How does an antibody grip a helix that mixes exposed hydrocarbon with charge? That was the problem posed by this site on a eumetazoan dynein light chain, where isoleucines lay among glutamates and lysines, next to a loop. Covering the greasy patches meant also accommodating charged groups that would otherwise be surrounded by water.

The target sequence: MADEEAGKEGEKKIVHVYPLVKHTDMNEEMRIEAIELSITACEKYSSNYEHAAKIIKENMDKKFGIYWHVVVGEGFGFEVSYETENILYLFFAGNLAIVLWKCS

The starting antibody Fv: VH: EVQLVQSGAEVKKPGESLKISCKGSGYDFDLSFGGWVRQMPGKGLEWMGIIFPGLSETRYSPSFQGQVTISADKSISTAYLQWSSLKASDTAMYYCARIRRYLVASDFWGQGTLVTVSS VL: DIQMTQSPSSLSASVGDRVTITCRASQSIDGYLNWYQQKPGKAPKLLIYAAKRLKSGVPSRFSGSGSGTDFTLTISSLQPEDFATYYCQQSYVLPLTFGQGTKVEVK

This is the structural model for those sequences.
């Protein structure tokens, strides 16, 4: 019952569900790539957000230089120091928070 | 750089099967969505379906559900469009595209595969 | 399904003209609308996403506007390379649907 309803909701929501960007100072090109990477990794690895975070970090390191840090989860606060123009904080699929930042 | 390279033109007879391909490079295929678009001669664009290879999940336009199969082989970053039994009305240009999940927009396209089905 | 209707179906214009193409959705799609350019024998090319955002590398003479059901693509000063067919596409719900196209021809 719930699985069937969630499957149909998931199909419709794939198009309608946009992430809520809470804060970023990334330029547009980096922001689009980072958002895409974050939500697709979390969709692919929805049962293992630690692995999703690892994949996001590794890809950000490859594309935009090393020393990215990633947190994925629900119900946390955070405060980090970061290099200017290199932070993204978003919510996806309701309560899932994703934070990326670069700091050497 | 992002590239999508499609298989070559096909000339077929009604009733034959066909599988055409679209190889992506320059991006993470497993973390991207792909799509197929039909353009009949002299006509506009028609969205056929979307696939997320990372989950092997596919969604079809109702007009194409049951008429074609969209699939992917992640190990070679290749998407496929497949017919089990071609009809003359399948004569068209077929494009693959990368669809950004965030934007739901086709930001890079293959060069197209012309499929001609005639008696 | 959401139907997308473009106007006009074709138009003739000269280099330097301001060209306006409209796209109407059969129901609200908020701002989830893309514009594509297609030249004869070529694949479509994304110009504008999210109604008004230019894809990287697209000249600033292209602009998009609108929300809800009514959308506009504007070319502020038509260039020789802009003679093409333009398609809108809604990306609000599946199935994704295209407008029928607007052909921009040399006058």
């Amino acid at each position: 019952m719930a699985d069937e309803e969630a499957g149909k909701e998931g199909e419709k929501k794939i198009v309608h569900v946009y992430p809520l960007v809470k804060h970023t100072d990334m330029n547009e090109e980096m922001r689009i790539e980072a958002i895409e990477l974050s939500i697709t990794a979390c969709e692919k690895y929805s049962s293992n957000y630690e692995h999703a975070a690892k994949i996001i970090k590794e890809n950000m390191d490859k594309k935009f230089g090393i020393y990215w840090h990633v947190v994925v989860g629900e119900g946390f606060g955070f405060e980090v120091s970061y290099e200017t123009e290199n932070i993204l904080y978003l919510f996806f699929a309701g309560n899932l928070a994703i934070v990326l930042w670069k700091c050497s | 750089e992002v590239q999508l390279v499609q298989s070559g033109a096909e000339v077929k007879k009604p009733g034959e099967s066909l599988k055409i391909s679209c190889k992506g490079s320059g991006y993470d295929f497993d973390l991207s969505f792909g799509g197929w678009v039909r353009q009949m001669p002299g006509k506009g664009l028609e969205w056929m379906g979307i696939i997320f290879p990372g989950l092997s999940e596919t969604r079809y336009s109702p007009s194409f559900q049951g008429q074609v199969t969209i699939s992917a082989d992640k190990s070679i970053s290749t998407a496929y469009l497949q017919w089990s039994s071609l009809k003359a009305s399948d004569t068209a240009m077929y494009y693959c595209a990368r669809i950004r999940r965030y934007l739901v927009a086709s930001d890079f396209w293959g060069q197209g595969t012309l499929v001609t089905v005639s008696s | 399904d959401i139907q997308m209707t473009q106007s006009p179906s074709s138009l003739s214009a000269s280099v330097g003209d301001r060209v306006t193409i409209t796209c109407r959705a059969s129901q609200s799609i908020d701002g989830y609308l893309n514009w594509y350019q297609q030249k004869p024998g070529k694949a479509p090319k994304l110009l504008i996403y999210a109604a008004k955002r230019l894809k990287s590398g697209v000249p600033s003479r292209f602009s998009g506007s609108g929300s809800g059901t009514d959308f506009t693509l504007t070319i502020s000063s038509l260039q020789p390379e802009d003679f093409a067919t333009y398609y809108c596409q809604q990306s609000y719900v599946l199935p994704l649907t295209f407008g029928q196209g607007t052909k921009v021809e040399v006058k």

Numbering is sequential along each chain, and "heavy-chain" and "light-chain" always refer to the antibody. Nothing was measured: all structures were predicted, and each effect came from comparing modelled interfaces.

At the start, heavy-chain CDR-H1 and CDR-H2 gathered around target T40 and K44, CDR-H3 lay along the helix near target E36, and the antibody's light chain reached target Y18 and E28. Each mutant was made from, and compared with, the best design so far, the parent sequence.

## Heavy-chain 34, 100 and 102

Heavy-chain G34L/R100Y/Y102W gave a large predicted loss. In CDR-H3, R100 had formed a salt bridge with target E33, and Y102 had rested against target P19 and I35; G34 in CDR-H1 had no stable contact. The mutant could not be placed reliably, leaving the cause open.

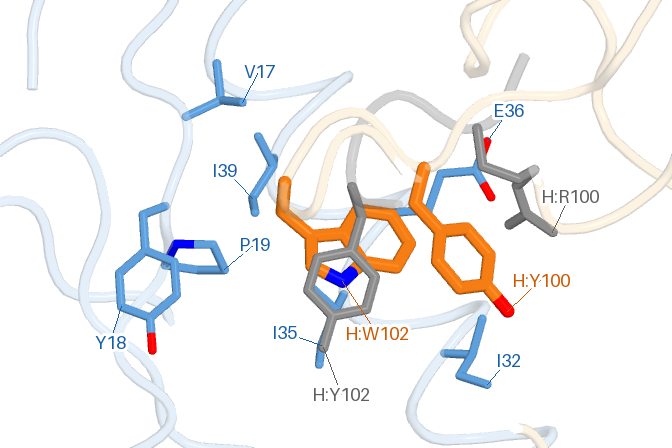
Heavy-chain Y102W/R100Y near target P19, I32 and E36, with old side chains gray, new ones orange and target residues blue. Throughout, dashed lines are the polar contacts of just the one model drawn; the discussion ignores those that don't recur across predictions.

## Heavy-chain 99, 100 and 107

With heavy-chain I99V/R100Y/D107I, all in CDR-H3, predicted affinity increased. Y100 traded the salt bridge to target E33 for a hydrogen bond and lay against I32, E33 and E36. I107 reached target I32, while V99 remained peripheral. Heavy-chain R98 now paired with E33, and light-chain K55 with target E28. Plausibly, this covered more hydrocarbon while keeping the acids satisfied. The mutant became the parent sequence.

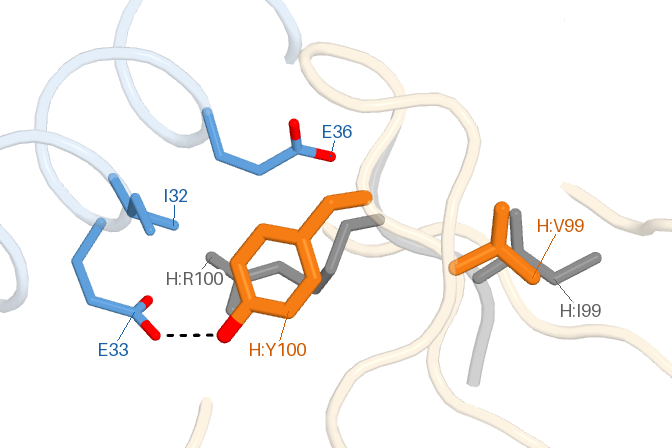
Heavy-chain R100Y/I99V beside target I32, E33 and E36.

## Heavy-chain 103 and 108

Heavy-chain L103W/F108L was predicted to destabilize the complex greatly. These CDR-H3 residues had leaned on target I32 and grazed E33, respectively. Tryptophan may have been too bulky, but no dependable structure emerged to test that idea.

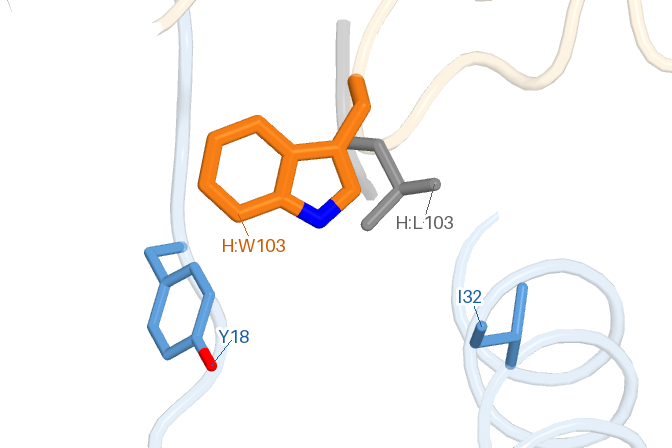
Heavy-chain L103W near target Y18 and I32.

## Heavy-chain 54 and 107, light-chain 56

Heavy-chain G54R/I107V with light-chain S56L was expected to be a much weaker binder. In the parent sequence, I107 touched target I32, and the backbone of S56 in CDR-L2 hydrogen-bonded to target E28. The mutant's placement was uncertain, though an arginine in CDR-H2 so near target K44 might have been repelled.

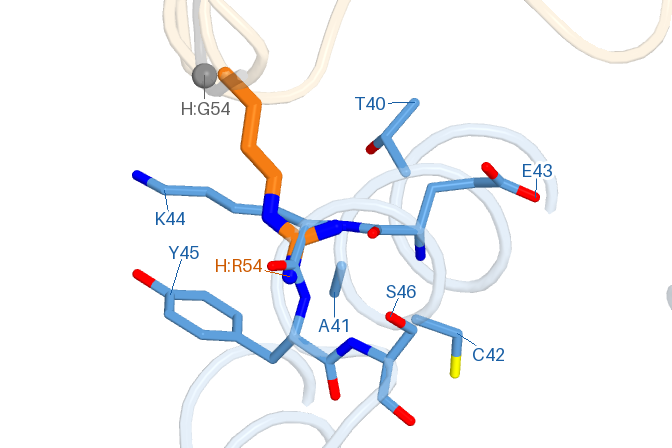
Heavy-chain G54R overlaid on the parent pose, near target E43 and K44.

## Heavy-chain 33, light-chain 49

Heavy-chain F33L with light-chain Y49T left predicted affinity essentially unchanged. The smaller CDR-H1 side chain only skimmed target T40, and framework position 49 gave up its hydrogen bond to target E28. Neither contact appeared indispensable, but the parent sequence stayed.

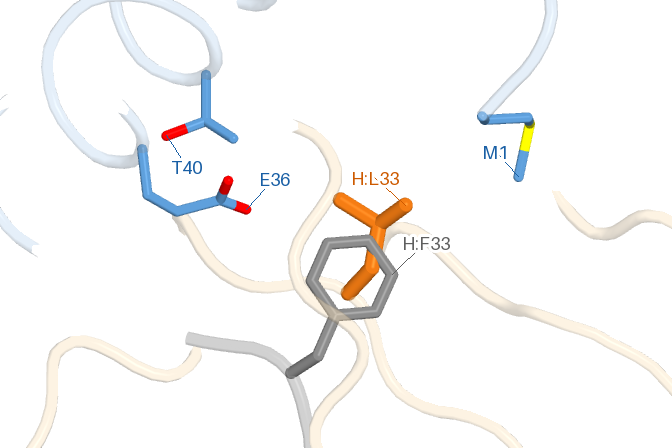
Heavy-chain F33L beside target E36 and T40.

## Heavy-chain 100 and 107

Predicted affinity fell sharply with heavy-chain Y100F/I107D, and no trustworthy pose remained. Phenylalanine lacked the hydroxyl available to bond with target E33, and aspartate restored a negative charge where isoleucine had met target I32. Either could have been costly.

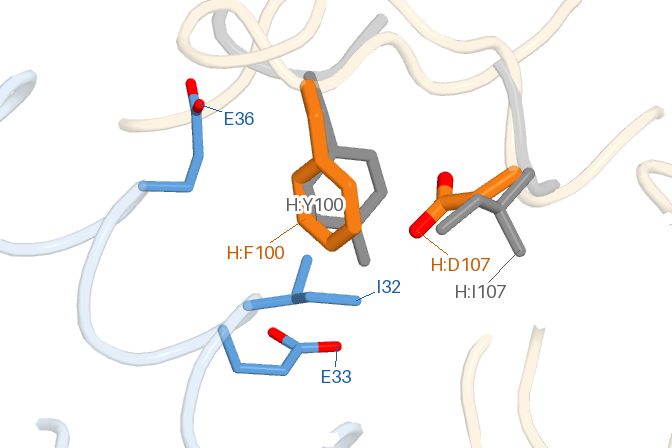
Heavy-chain Y100F/I107D near target I32, E33 and E36.

## Heavy-chain 31, 52 and 99

Heavy-chain L31F/F52D/V99I produced a large predicted loss. In CDR-H1, F31 kept the backbone hydrogen bond to target T40 but exchanged A41 and K44 for L37 and I55. In CDR-H2, D52 abandoned T40, while I99 stayed marginal. Salt bridges from heavy-chain D30 to target K44 and heavy-chain R101 to target E43 also vanished, suggesting that the fit at this end of the helix was disturbed.

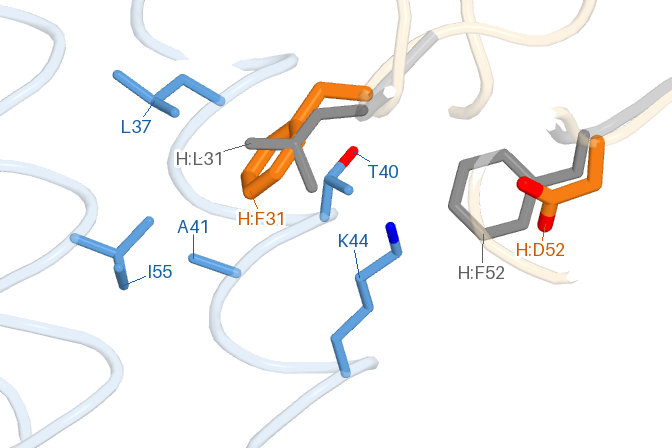
Heavy-chain L31F/F52D, with the old binder overlaid on the new pose, near target L37, T40, K44 and I55.

## Light-chain 32 and 49

Light-chain Y32F/Y49F was expected to be a weaker binder. In CDR-L1, F32 still lay against target H16 and Y18, but F49 could not hydrogen-bond to target E28. The salt bridge from light-chain K55 to E28 went too, which may have mattered more, since the mutant carrying Y49T had tolerated losing the hydrogen bond.

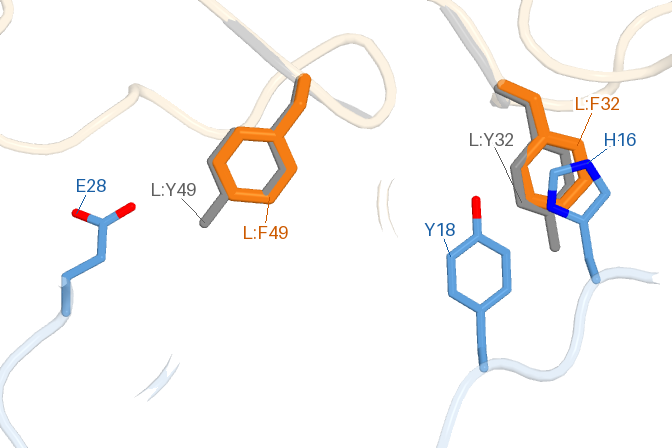
Light-chain Y32F/Y49F, with the old binder overlaid on the new pose, near target H16, Y18 and E28.

## Heavy-chain 59, light-chain 49 and 92

Heavy-chain R59Y with light-chain Y49S/Y92F lowered predicted affinity. Position 59 in CDR-H2 stayed clear of the target, and F92 in CDR-L3 preserved the contact with target H16. S49 lost hold of target E28, and light-chain K55 again lost its salt bridge, hinting that this acid needed a charged partner.

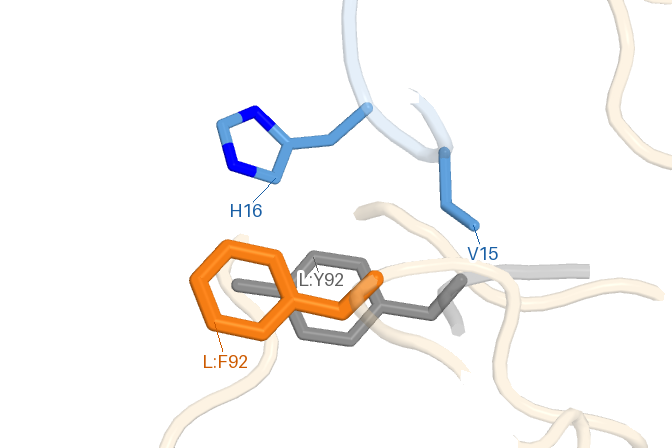
Light-chain Y92F beside target V15 and H16.

## Heavy-chain 108, light-chain 30 and 32

Heavy-chain F108L with light-chain D30G/Y32L was predicted to destabilize the complex severely. Light-chain L32 only brushed target Y18, where tyrosine had covered H16 and Y18; the other new residues made no lasting contact. The antibody shifted, and heavy-chain L31 lost its hydrogen bond to target T40, so the damage seemed to spread well beyond the mutations.

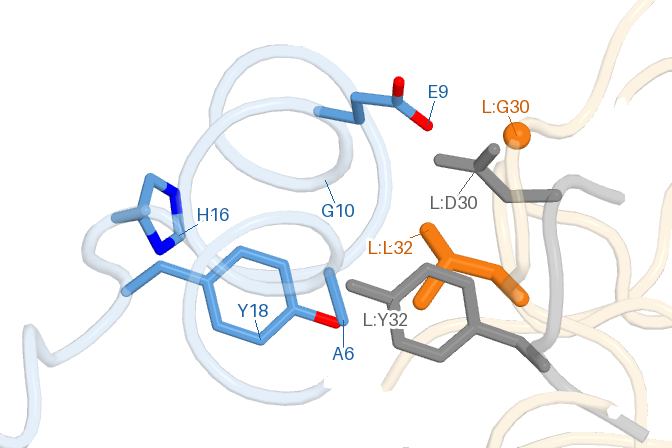
Light-chain Y32L/D30G near target H16 and Y18.

## Heavy-chain 26, light-chain 54 and 56

A large predicted loss followed heavy-chain G26A with light-chain L54R/S56N. G26 in CDR-H1 had grazed target K63, while the CDR-L2 pair had bordered target E28. Because S56 bonded through its backbone, altered loop shape was a possible cause, but the mutant's structure was too uncertain to say.

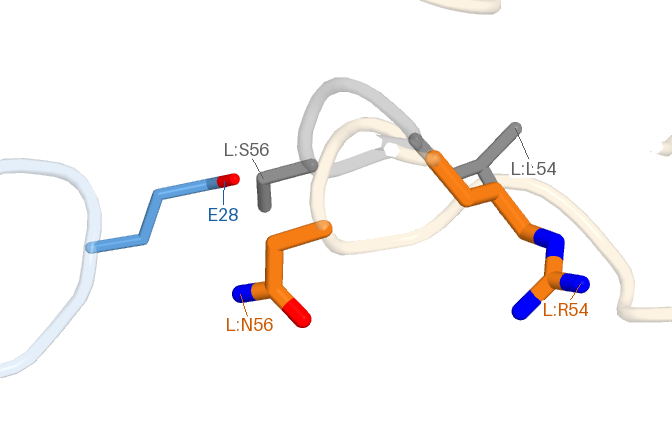
Light-chain S56N/L54R near target E28.

## Heavy-chain 98 and 108, light-chain 54

Heavy-chain R98Y/F108D with light-chain L54N was expected to bind far more weakly, and yielded no reliable arrangement. The CDR-H3 mutations removed the arginine paired with target E33 and put an acid nearby, a likely electrostatic mismatch. L54 had been only marginally involved with target E28.

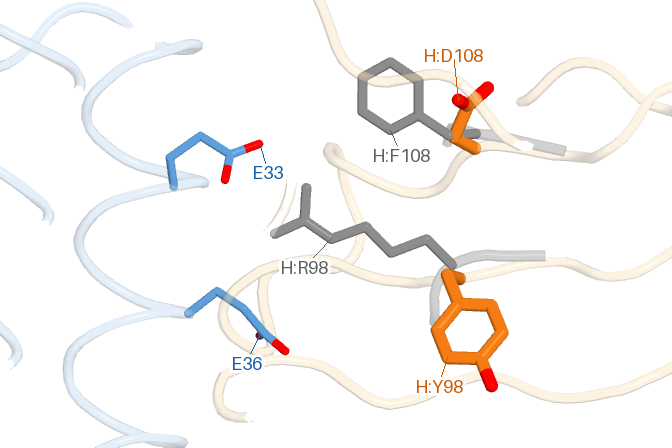
Heavy-chain R98Y/F108D overlaid on the parent pose, near target E33 and E36.

## Heavy-chain 101 and 103

With heavy-chain R101Y/L103T, predicted affinity decreased steeply. In CDR-H3, R101 had run along target I39 to pair with E43, and L103 had covered target I32. The mutant found no convincing position, so neither mutation could be singled out.

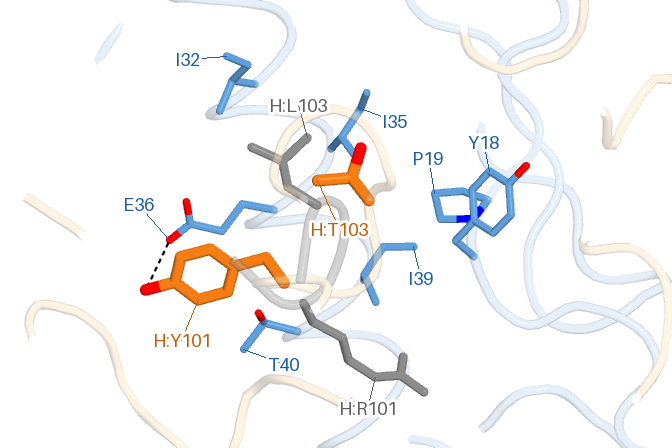
Heavy-chain R101Y/L103T near target I32, E36 and I39.

## Heavy-chain 102 and 103

Heavy-chain Y102W/L103I was predicted to be about neutral. W102 kept the backbone hydrogen bond to target E36 and the packing on P19, I32 and I35, adding hydrogen bonds to H16 and I32. I103, however, withdrew from I32. These effects may have cancelled, and the parent sequence was retained.

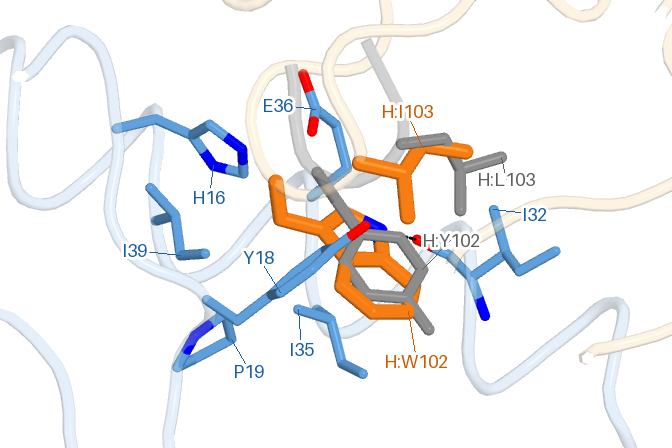
Heavy-chain Y102W/L103I among target H16, P19, I32 and I35.

## Heavy-chain 26 and 30

Heavy-chain G26Y/D30Y, both in CDR-H1, brought a large predicted loss and no credible pose. Tyrosine could not replace the salt bridge from D30 to target K44, and losing the glycine near target K63 may have strained the loop.

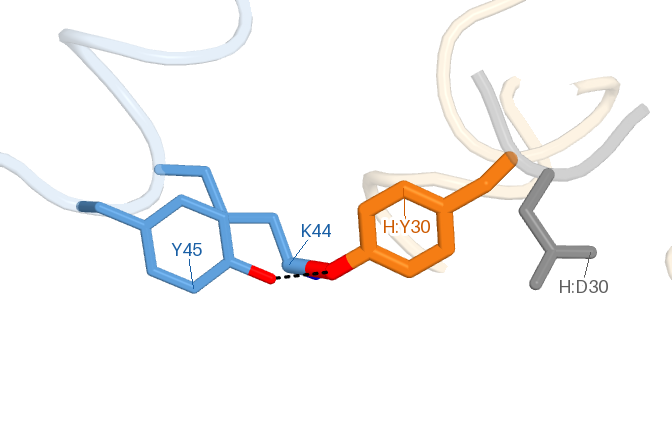
Heavy-chain D30Y beside target K44 and Y45.

## Heavy-chain 34 and 101

Heavy-chain G34T/R101I was predicted to stabilize the complex. I101 surrendered the salt bridge to target E43 but kept the backbone hydrogen bond to E36 and nestled against that residue. T34, like the glycine, made no stable contact. These contacts did not explain the gain, though the branched side chains may have steadied their loops. This became the parent sequence.

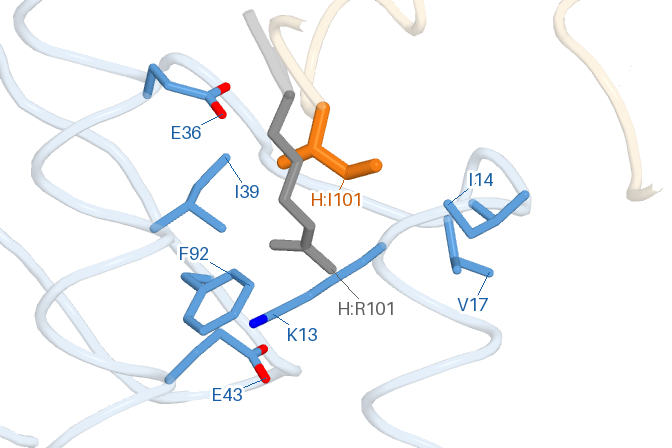
Heavy-chain R101I near target I14, E36, I39 and E43.

## Heavy-chain 105, light-chain 32

Heavy-chain A105M with light-chain Y32R gave a predicted gain and was carried forward. Neither position held a stable contact in the parent sequence. Now M105 in CDR-H3 reached target I32, and R32 lay against target Y18, as arginine often does with aromatic rings. Heavy-chain L103 moved from I32 to Y18, and heavy-chain I101 met target I39. The longer side chains probably extended the covered surface, though their contributions were not separated.

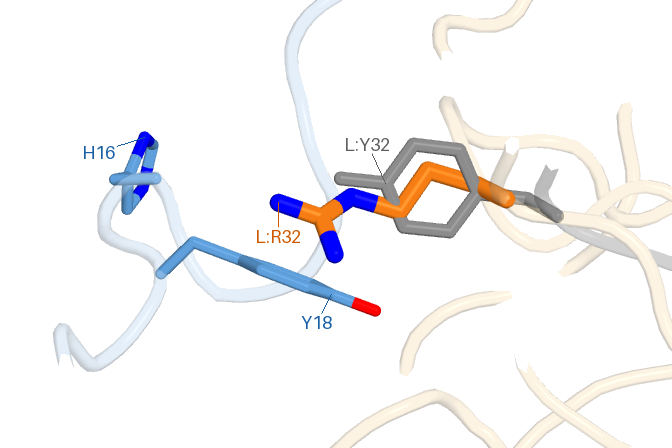
Light-chain Y32R beside target H16 and Y18.

## What the target wanted

That mutant was the best overall, and was expected to be a much stronger binder than the start. It carried heavy-chain G34T/I99V/R100Y/R101I/A105M/D107I and light-chain Y32R.

The final sequence: VH: EVQLVQSGAEVKKPGESLKISCKGSGYDFDLSFTGWVRQMPGKGLEWMGIIFPGLSETRYSPSFQGQVTISADKSISTAYLQWSSLKASDTAMYYCARVYIYLVMSIFWGQGTLVTVSS VL: DIQMTQSPSSLSASVGDRVTITCRASQSIDGRLNWYQQKPGKAPKLLIYAAKRLKSGVPSRFSGSGSGTDFTLTISSLQPEDFATYYCQQSYVLPLTFGQGTKVEVK

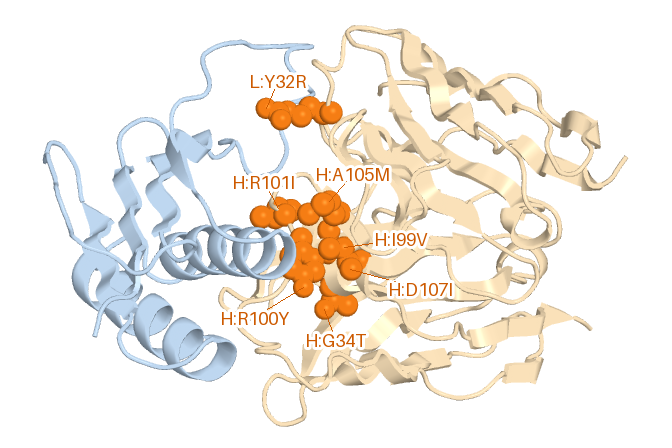
The final complex, with the target pale blue, the antibody pale orange and mutated side chains as orange spheres.

The predictions favored a largely hydrophobic CDR-H3 over target I14, Y18, I32, I35 and I39: tyrosine at heavy-chain 100, an aromatic ring at 102, and nonpolar side chains at 101, 103 and 105. The backbone at 101 and 102 hydrogen-bonded to target E36, and light-chain R32 helped cover Y18.

Around that core, they favored keeping heavy-chain R98 and Y100 on target E33, light-chain K55 and S56 on target E28, and heavy-chain D30 on target K44, with heavy-chain L31 and F52 against T40. The salt bridge to target E43 was dispensable.

They argued against acids at heavy-chain 52, 107 or 108, arginine at heavy-chain 54, and replacing heavy-chain G26, heavy-chain F108 or light-chain S56. Because mutations always came in groups, these cautions remained inferences.